# Fitting a minibinder to a cyanobacterial Tox-PL-2 domain

The surface this binder covers runs from an exposed strand edge, across loops bearing aromatic and charged side chains, to a short helix. It belongs to a Tox-PL-2 domain-containing protein from Cyanophyceae, and an 86-residue minibinder lays its β-sheet over it. All structures and changes in binding described here are predicted by computer, and none is measured.

Target sequence: MSSNDPVFPEVVRIASGFGIFDCIPCARAIKEFLVERGVQGKHIKLDTGSQDPLYGRIYDDSVGELISTTGHHEAVVVEIEGEEIVVDNIHPEGILRSVWMQNLYSPILEVGRKFQITEQMF

Starting binder: VINFYFYTPDDEYPRLKSITKYKMRIAKHGKYLHVFIALFDDSGNLAFIDVFVENENDSLSDEELKEKGKKEAKEALKEFKEKFLQ

Folding the sequences together gives this model.
Amino acid sequence: MSSNDPVFPEVVRIASGFGIFDCIPCARAIKEFLVERGVQGKHIKLDTGSQDPLYGRIYDDSVGELISTTGHHEAVVVEIEGEEIVVDNIHPEGILRSVWMQNLYSPILEVGRKFQITEQMF
Amino acid sequence: VINFYFYTPDDEYPRLKSITKYKMRIAKHGKYLHVFIALFDDSGNLAFIDVFVENENDSLSDEELKEKGKKEAKEALKEFKEKFLQ
């Protein structure tokens, strides 16, 4: 998808309508829009593996925010000019997938665990 | 508000005998600044400190709030050492 594609500005507008803890409805709304327009992407789910008050935390360092208290986050990935761009409720304008992943932190990392990531093509 | 968490599954007492390393993370959470500290010893035991600092009426700049948070985190670390590492 080109950065000039009119579809992407609408994705940004959709994502901008969701709050900091609304990752699931945000990802759903973006996915539904893209499917309706025949645009392919990935639905990413990221989990800490725990809902415990400590290990259920996900921080996004690029915005300095605690973005999950359930250990779960969701986003949509689209390809724009050969790059994977993540759009979620935190980054409605999109962010490179590699940068997005580098900015996510959970206390699980301190005990040698990694985020559990699943993706589904659509 | 200051909370202490201890990572010792199935054990409510801290096993830290010393602090050989710590990591600090500062994040906003609603009207609070959240300072989160992970504490480590040489044996792989962990403790965690939460500090929540309120920005009453948004009167502090982001930098002023961060400085207040760092100051309170130092006091929380001092309190932790006094209570659990003596």

Each mutant is made from the best design so far, called the incumbent, and compared with it.

## The face of the sheet

What happens when the binder takes H34Q on strand 3 together with F48Y on strand 4?

Result: Predicted affinity falls. In the incumbent, H34 lies against target Y59 and hydrogen bonds to it, while F48 rests on target L54. Glutamine removes a ring and tyrosine adds a hydroxyl near a nonpolar contact, but the mutant cannot be placed reliably, and either mutation could be responsible.

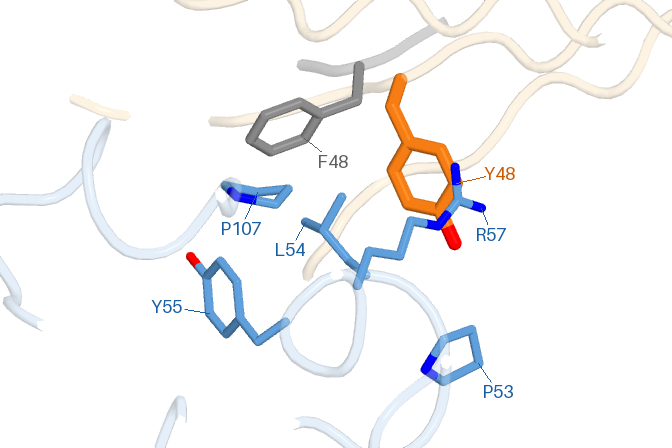
Binder F48Y near target L54, Y55 and P107, with the old side chain gray, the new one orange and target residues blue. Here and below, any dashes link polar atoms that lie close in one sampled model; a bond that most other predictions lack is treated as absent in the text.

How does the binder fare with R25E on strand 2 and F40Y on strand 3?

Result: Computed binding goes down sharply. R25 normally lies along target Y59 and Y105 and forms a salt bridge with target D61, and F40 touches target E110. Glutamate would put one negative charge beside another. Repulsion is a plausible cause, though the pose is uncertain and F40Y may contribute.

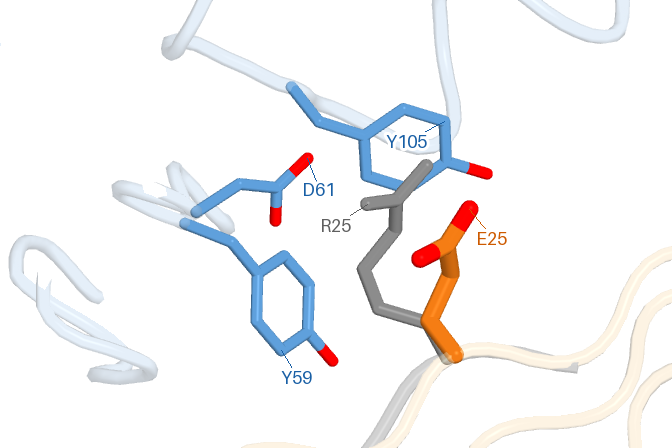
R25E near target Y59, D61 and Y105, with the mutant laid onto the incumbent's pose.

What if the binder combines R25M with F36L on strand 3?

Result: Predicted binding is essentially unchanged. Methionine keeps the contacts with target Y59 and Y105 but loses the salt bridge to D61. L36 still touches target L54 and P107, giving up Y105. Elsewhere, binder Y5 meets target L54, K28 forms a salt bridge with target E65, and L46 reaches target E110. Gains and losses may be cancelling, and the incumbent stays.

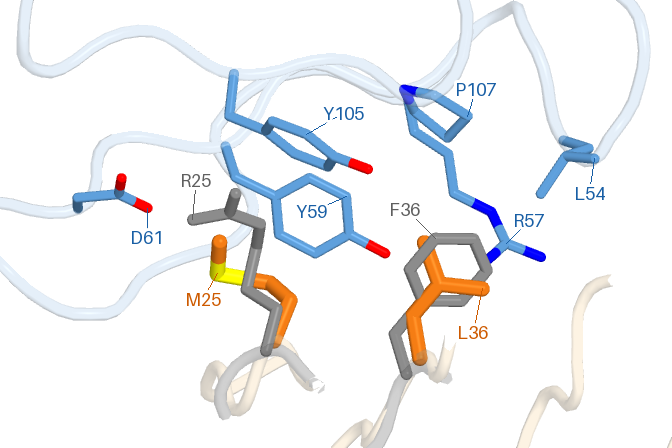
F36L and R25M among target L54, Y59, D61, Y105 and P107.

What does F48L do on its own?

Result: The modelled interaction gets much weaker. Leucine is hydrophobic too, but it probably cannot cover target L54 as the broad phenyl ring does. With no dependable pose for the mutant, this remains an inference.

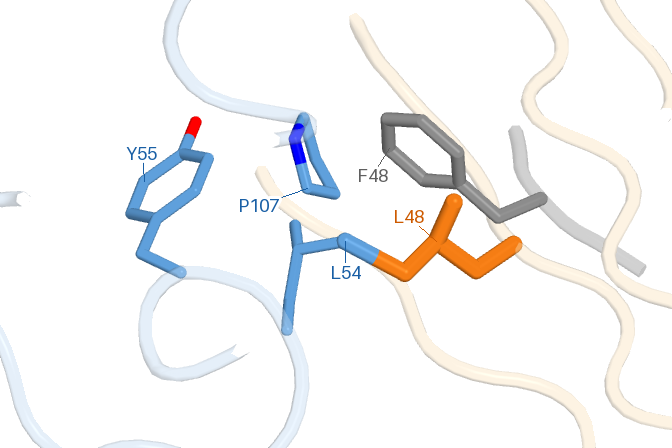
F48L beside target L54, Y55 and P107.

## Around the rim and back to the centre

What follows from K23S on the binder's strand 2?

Result: Predicted binding is reduced. Lysine lies against E110 on the target's helix and forms a salt bridge with it. Serine has neither that reach nor that charge, a likely explanation, although the mutant's placement is unclear.

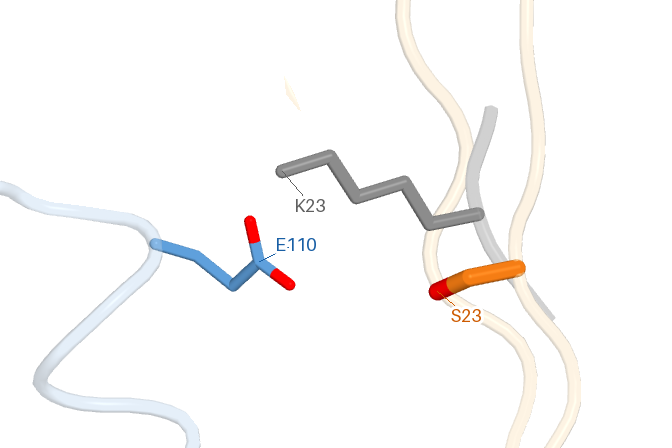
K23S opposite target E110.

And H34F, which exchanges one ring for another?

Result: Computed binding goes down. Phenylalanine could still lean on target Y59, but it is larger than histidine and cannot make the same hydrogen bond. No trustworthy pose emerges to show which difference matters.

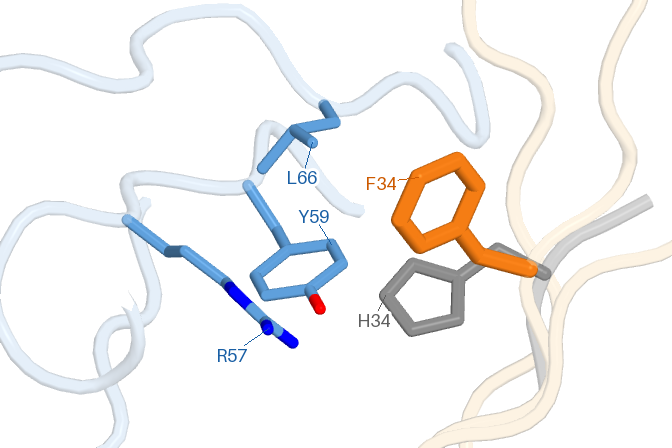
H34F near target R57, Y59 and L66.

What happens when Y5W on strand 1 accompanies F48L?

Result: Predicted affinity falls steeply, and the binder's position becomes uncertain. Y5 only grazes target R57 in the incumbent, whereas F48 sits on target L54. F48L alone already causes a large drop, so we learn little about tryptophan except that it offers no rescue.

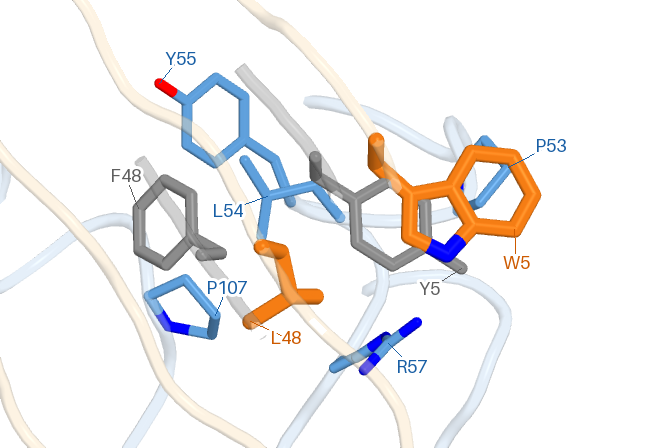
F48L and Y5W near target L54, Y55, R57 and P107.

How about changing two binder histidines, with H29K and H34Y?

Result: The modelled interaction gets weaker. H29, on strand 2, touches target L66, a nonpolar neighbour with little to offer lysine's charge. Tyrosine at 34 can hydrogen bond but may be too long to do so with target Y59. The pose is unreliable, and the two effects cannot be separated.

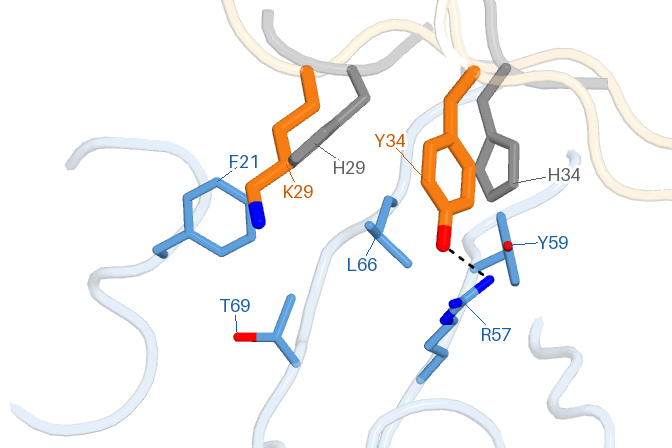
H29K and H34Y near target F21, R57, Y59, L66 and T69.

What does the binder make of K23L?

Result: Predicted binding is greatly reduced. Leucine puts a nonpolar branch where lysine paired with target E110. This complex is also poorly defined, but serine and leucine both lack the positive charge, which suggests that the salt bridge matters.

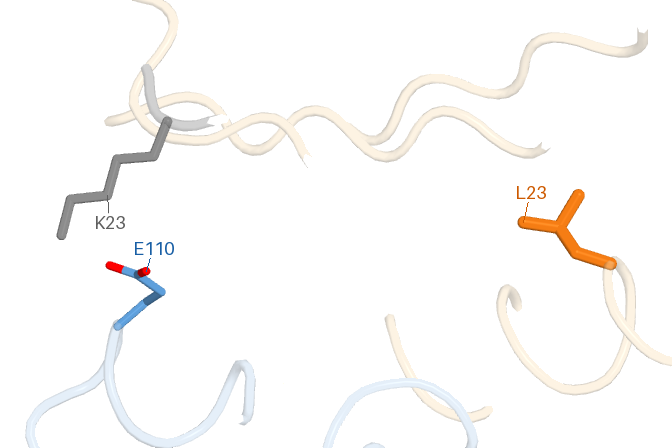
K23L opposite target E110, with the mutant laid onto the incumbent's pose.

## Strands 3 and 4 over the target's loops

What does F36L do without any other mutation?

Result: Predicted affinity rises, and this mutant becomes the incumbent. Where phenylalanine touched target L54, Y105 and P107, leucine settles against target Y59. Binder H34 now contacts and hydrogen bonds to target R57, and L46 reaches target E110. The smaller side chain may let the sheet seat better. Since adding R25M erases the gain, the arginine also appears to be earning its place.

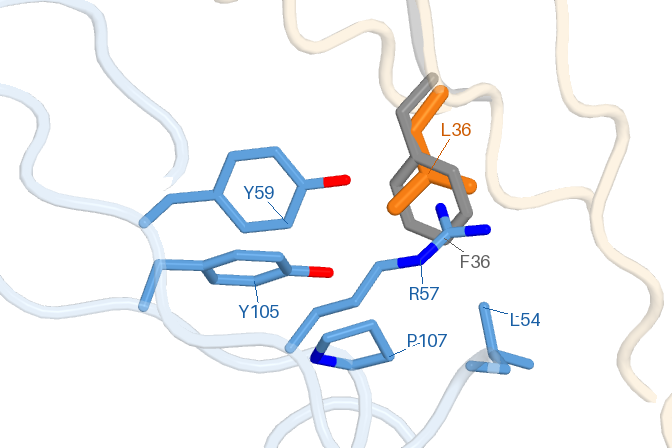
F36L among target L54, R57, Y59, Y105 and P107.

From this incumbent, where does L36M lead?

Result: Computed binding goes down. Methionine keeps the contact with target Y59 and extends to Y105 and P107, so touching more of the target is no guarantee of improvement. Compact leucine may simply fit better than a long, flexible chain.

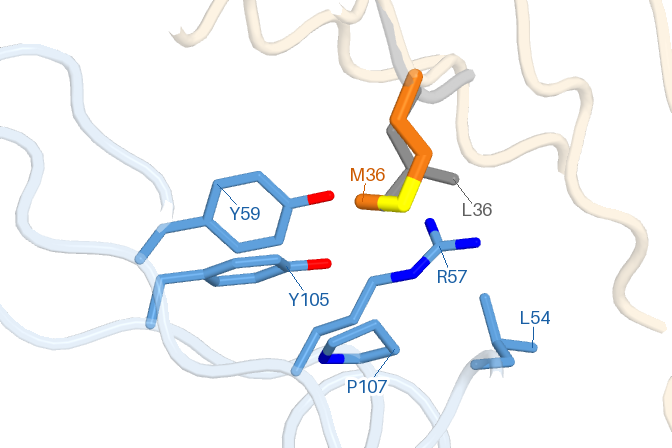
L36M among target L54, Y59, Y105 and P107.

What about L16F, in a binder loop, together with L36F?

Result: Predicted binding is reduced. Position 16 makes no lasting target contact with either residue. F36 touches target L54, Y59, Y105 and P107, but binder H34 loses its hydrogen bond to target R57. That agrees with the earlier preference for leucine at 36, though an effect of L16F cannot be excluded.

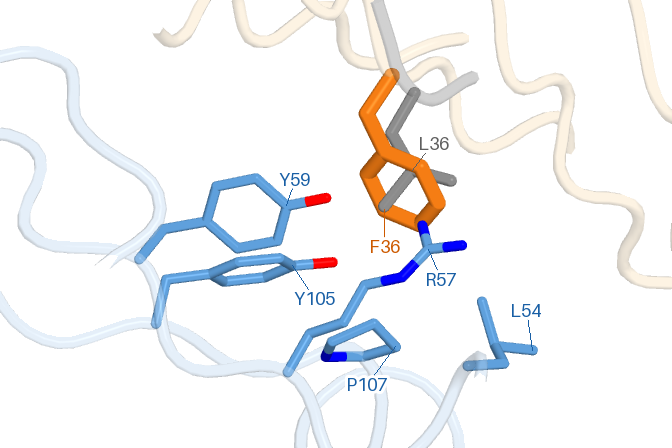
L36F among target L54, R57, Y59, Y105 and P107.

How does the interface respond to D50I on strand 4?

Result: The modelled interaction gets far weaker. Aspartate forms a salt bridge with target R57, while isoleucine finds no stable partner. The binder shifts, and contacts lapse between its R25 and target Y59, its H34 and target R57, and its L46 and target E110. The charge pair seems to help position the whole sheet.

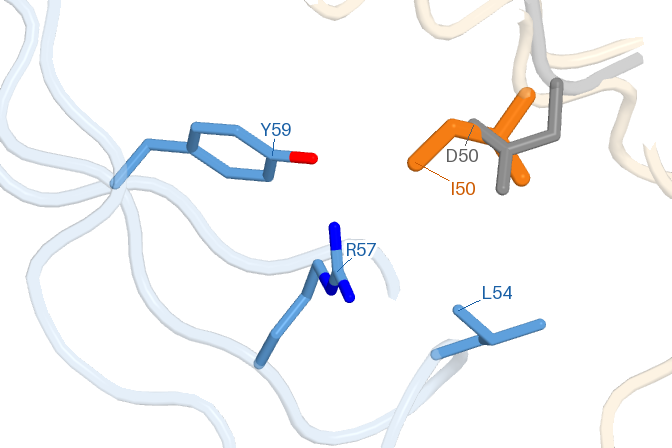
D50I near target L54, R57 and Y59.

## The strand edge and the helix side

What does K28M do on the binder's strand 2?

Result: Predicted affinity falls. The backbone hydrogen bonds to target G64 and L66 survive, as they need no particular side chain. However, the contact with target E65 disappears, and a new one between binder Y5 and target L54 does not compensate. Lysine probably suits the acidic neighbour better.

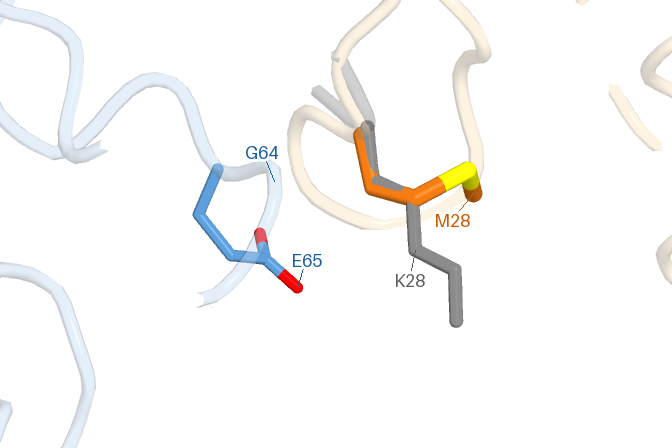
K28M beside target G64 and E65.

One residue along, what comes of H29F?

Result: Computed binding goes up substantially, giving a new incumbent. Histidine touched only target L66, whereas phenylalanine nestles among target F21, L66 and T69. Burying a nonpolar ring in this largely hydrophobic patch likely explains the gain, which comes even though binder H34 no longer lies as closely against target R57.

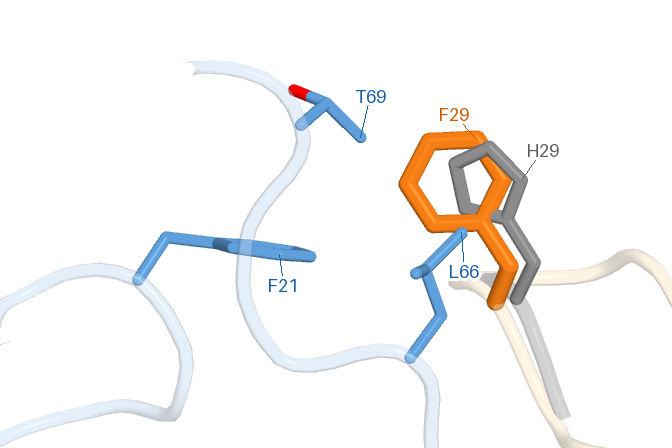
H29F among target F21, L66 and T69.

What if strand 3 takes both H34N and A38V?

Result: Predicted binding is improved, and both mutations are carried forward. Asparagine keeps the hydrogen bond to target Y59, while giving up the ring contact with it and the hydrogen bond to target R57. Valine reaches target E110, with which alanine had no steady contact, and binder F52 now rests on target R57 and L66. A small polar residue at 34 may make room for F52, but neither mutation is tested alone, so the credit stays with the pair.

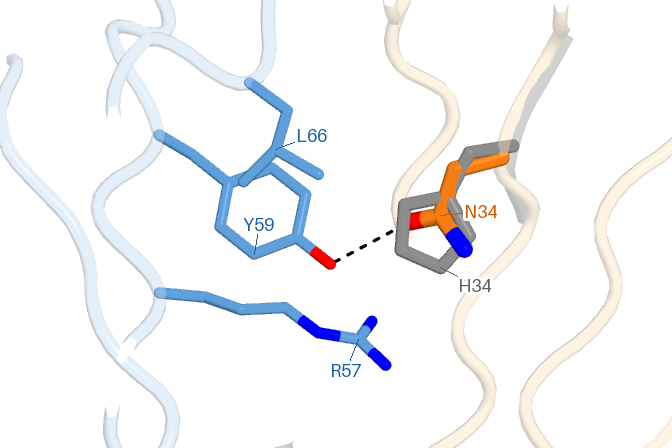
H34N near target R57, Y59 and L66.

What happens when two binder aromatics shrink, with Y7V and F40G?

Result: Predicted affinity holds about level, so the incumbent stays. On strand 1, valine touches target V111 as tyrosine does. F40 by now only brushes target E110, and glycine drops that contact, while binder K21 gains a salt bridge to E110. Neither ring looks essential here, though the new charge pair could mask a loss.

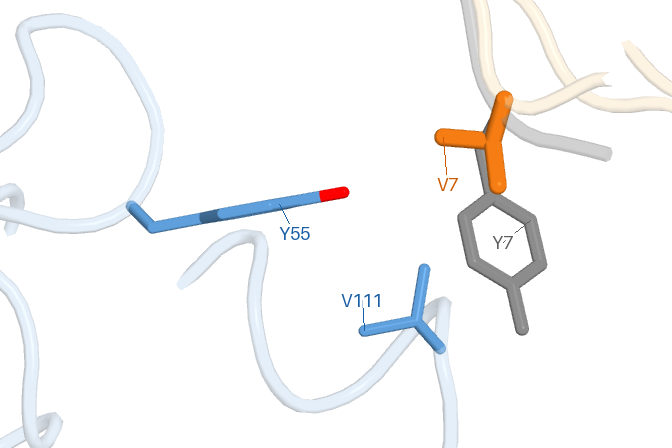
Y7V near target Y55 and V111.

And A27K, on the binder's strand 2?

Result: Computed binding goes down a long way. Alanine tucks against target Y59 and E65. Lysine keeps those contacts, adds target G64 and D61, and even forms a salt bridge with D61, but binder F52 loses touch with target L66. The contacts alone hardly explain so large a drop. A long side chain may crowd the place where the strands pair.

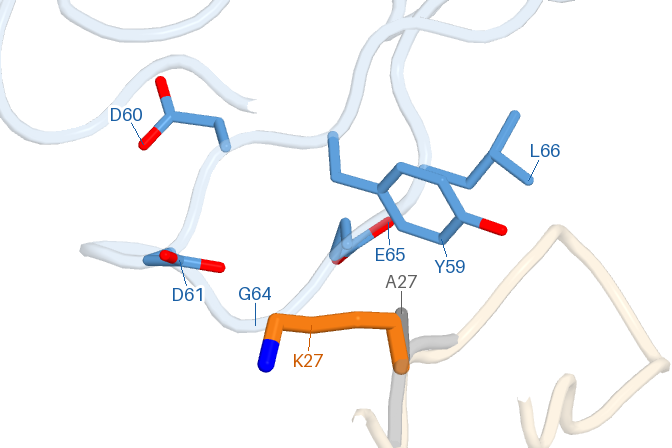
A27K among target Y59, D61, G64, E65 and L66.

## What the target asks of a binder

The best design overall carries H29F, H34N, F36L and A38V. Its predicted binding is far stronger than that of the starting design, and its interface is modelled with confidence.

Final binder: VINFYFYTPDDEYPRLKSITKYKMRIAKFGKYLNVLIVLFDDSGNLAFIDVFVENENDSLSDEELKEKGKKEAKEALKEFKEKFLQ

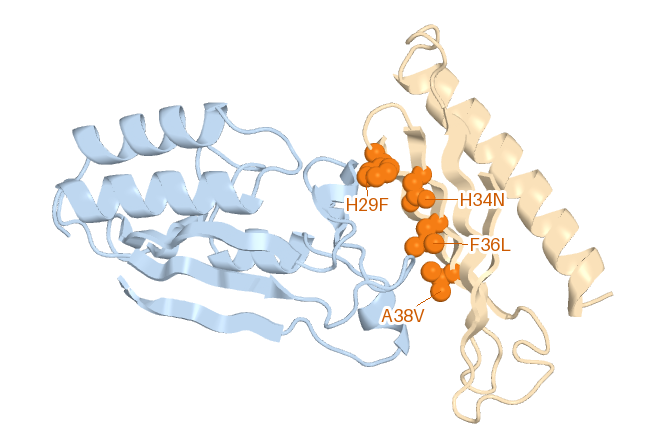
The final complex, with the target pale blue, the binder pale orange and side chains that differ from the start as orange spheres.

The predictions favor a binder whose backbone at position 28 pairs with target G64 and L66, flanked by a small alanine at 27 and a phenylalanine at 29 that meets target F21, L66 and T69. They also favor complementary charges across the sheet: binder K23 with target E110, R25 with target D61, D50 with target R57, and K28 beside target E65.

Against target Y59, the preferred binder residues are leucine at 36 and a compact hydrogen-bonding residue at 34, with asparagine supported only in company with valine at 38. Phenylalanine at 48 covers target L54 and, in the final design, P107 and E110. Positions 7 and 40 appear more forgiving.

The predictions argue against removing those charges, shrinking 48 to leucine, putting large aromatics at 34, or placing lysine at 27 or methionine or phenylalanine at 36. At 27 and 36, the smaller side chain is favored even though the larger ones touch more of the target.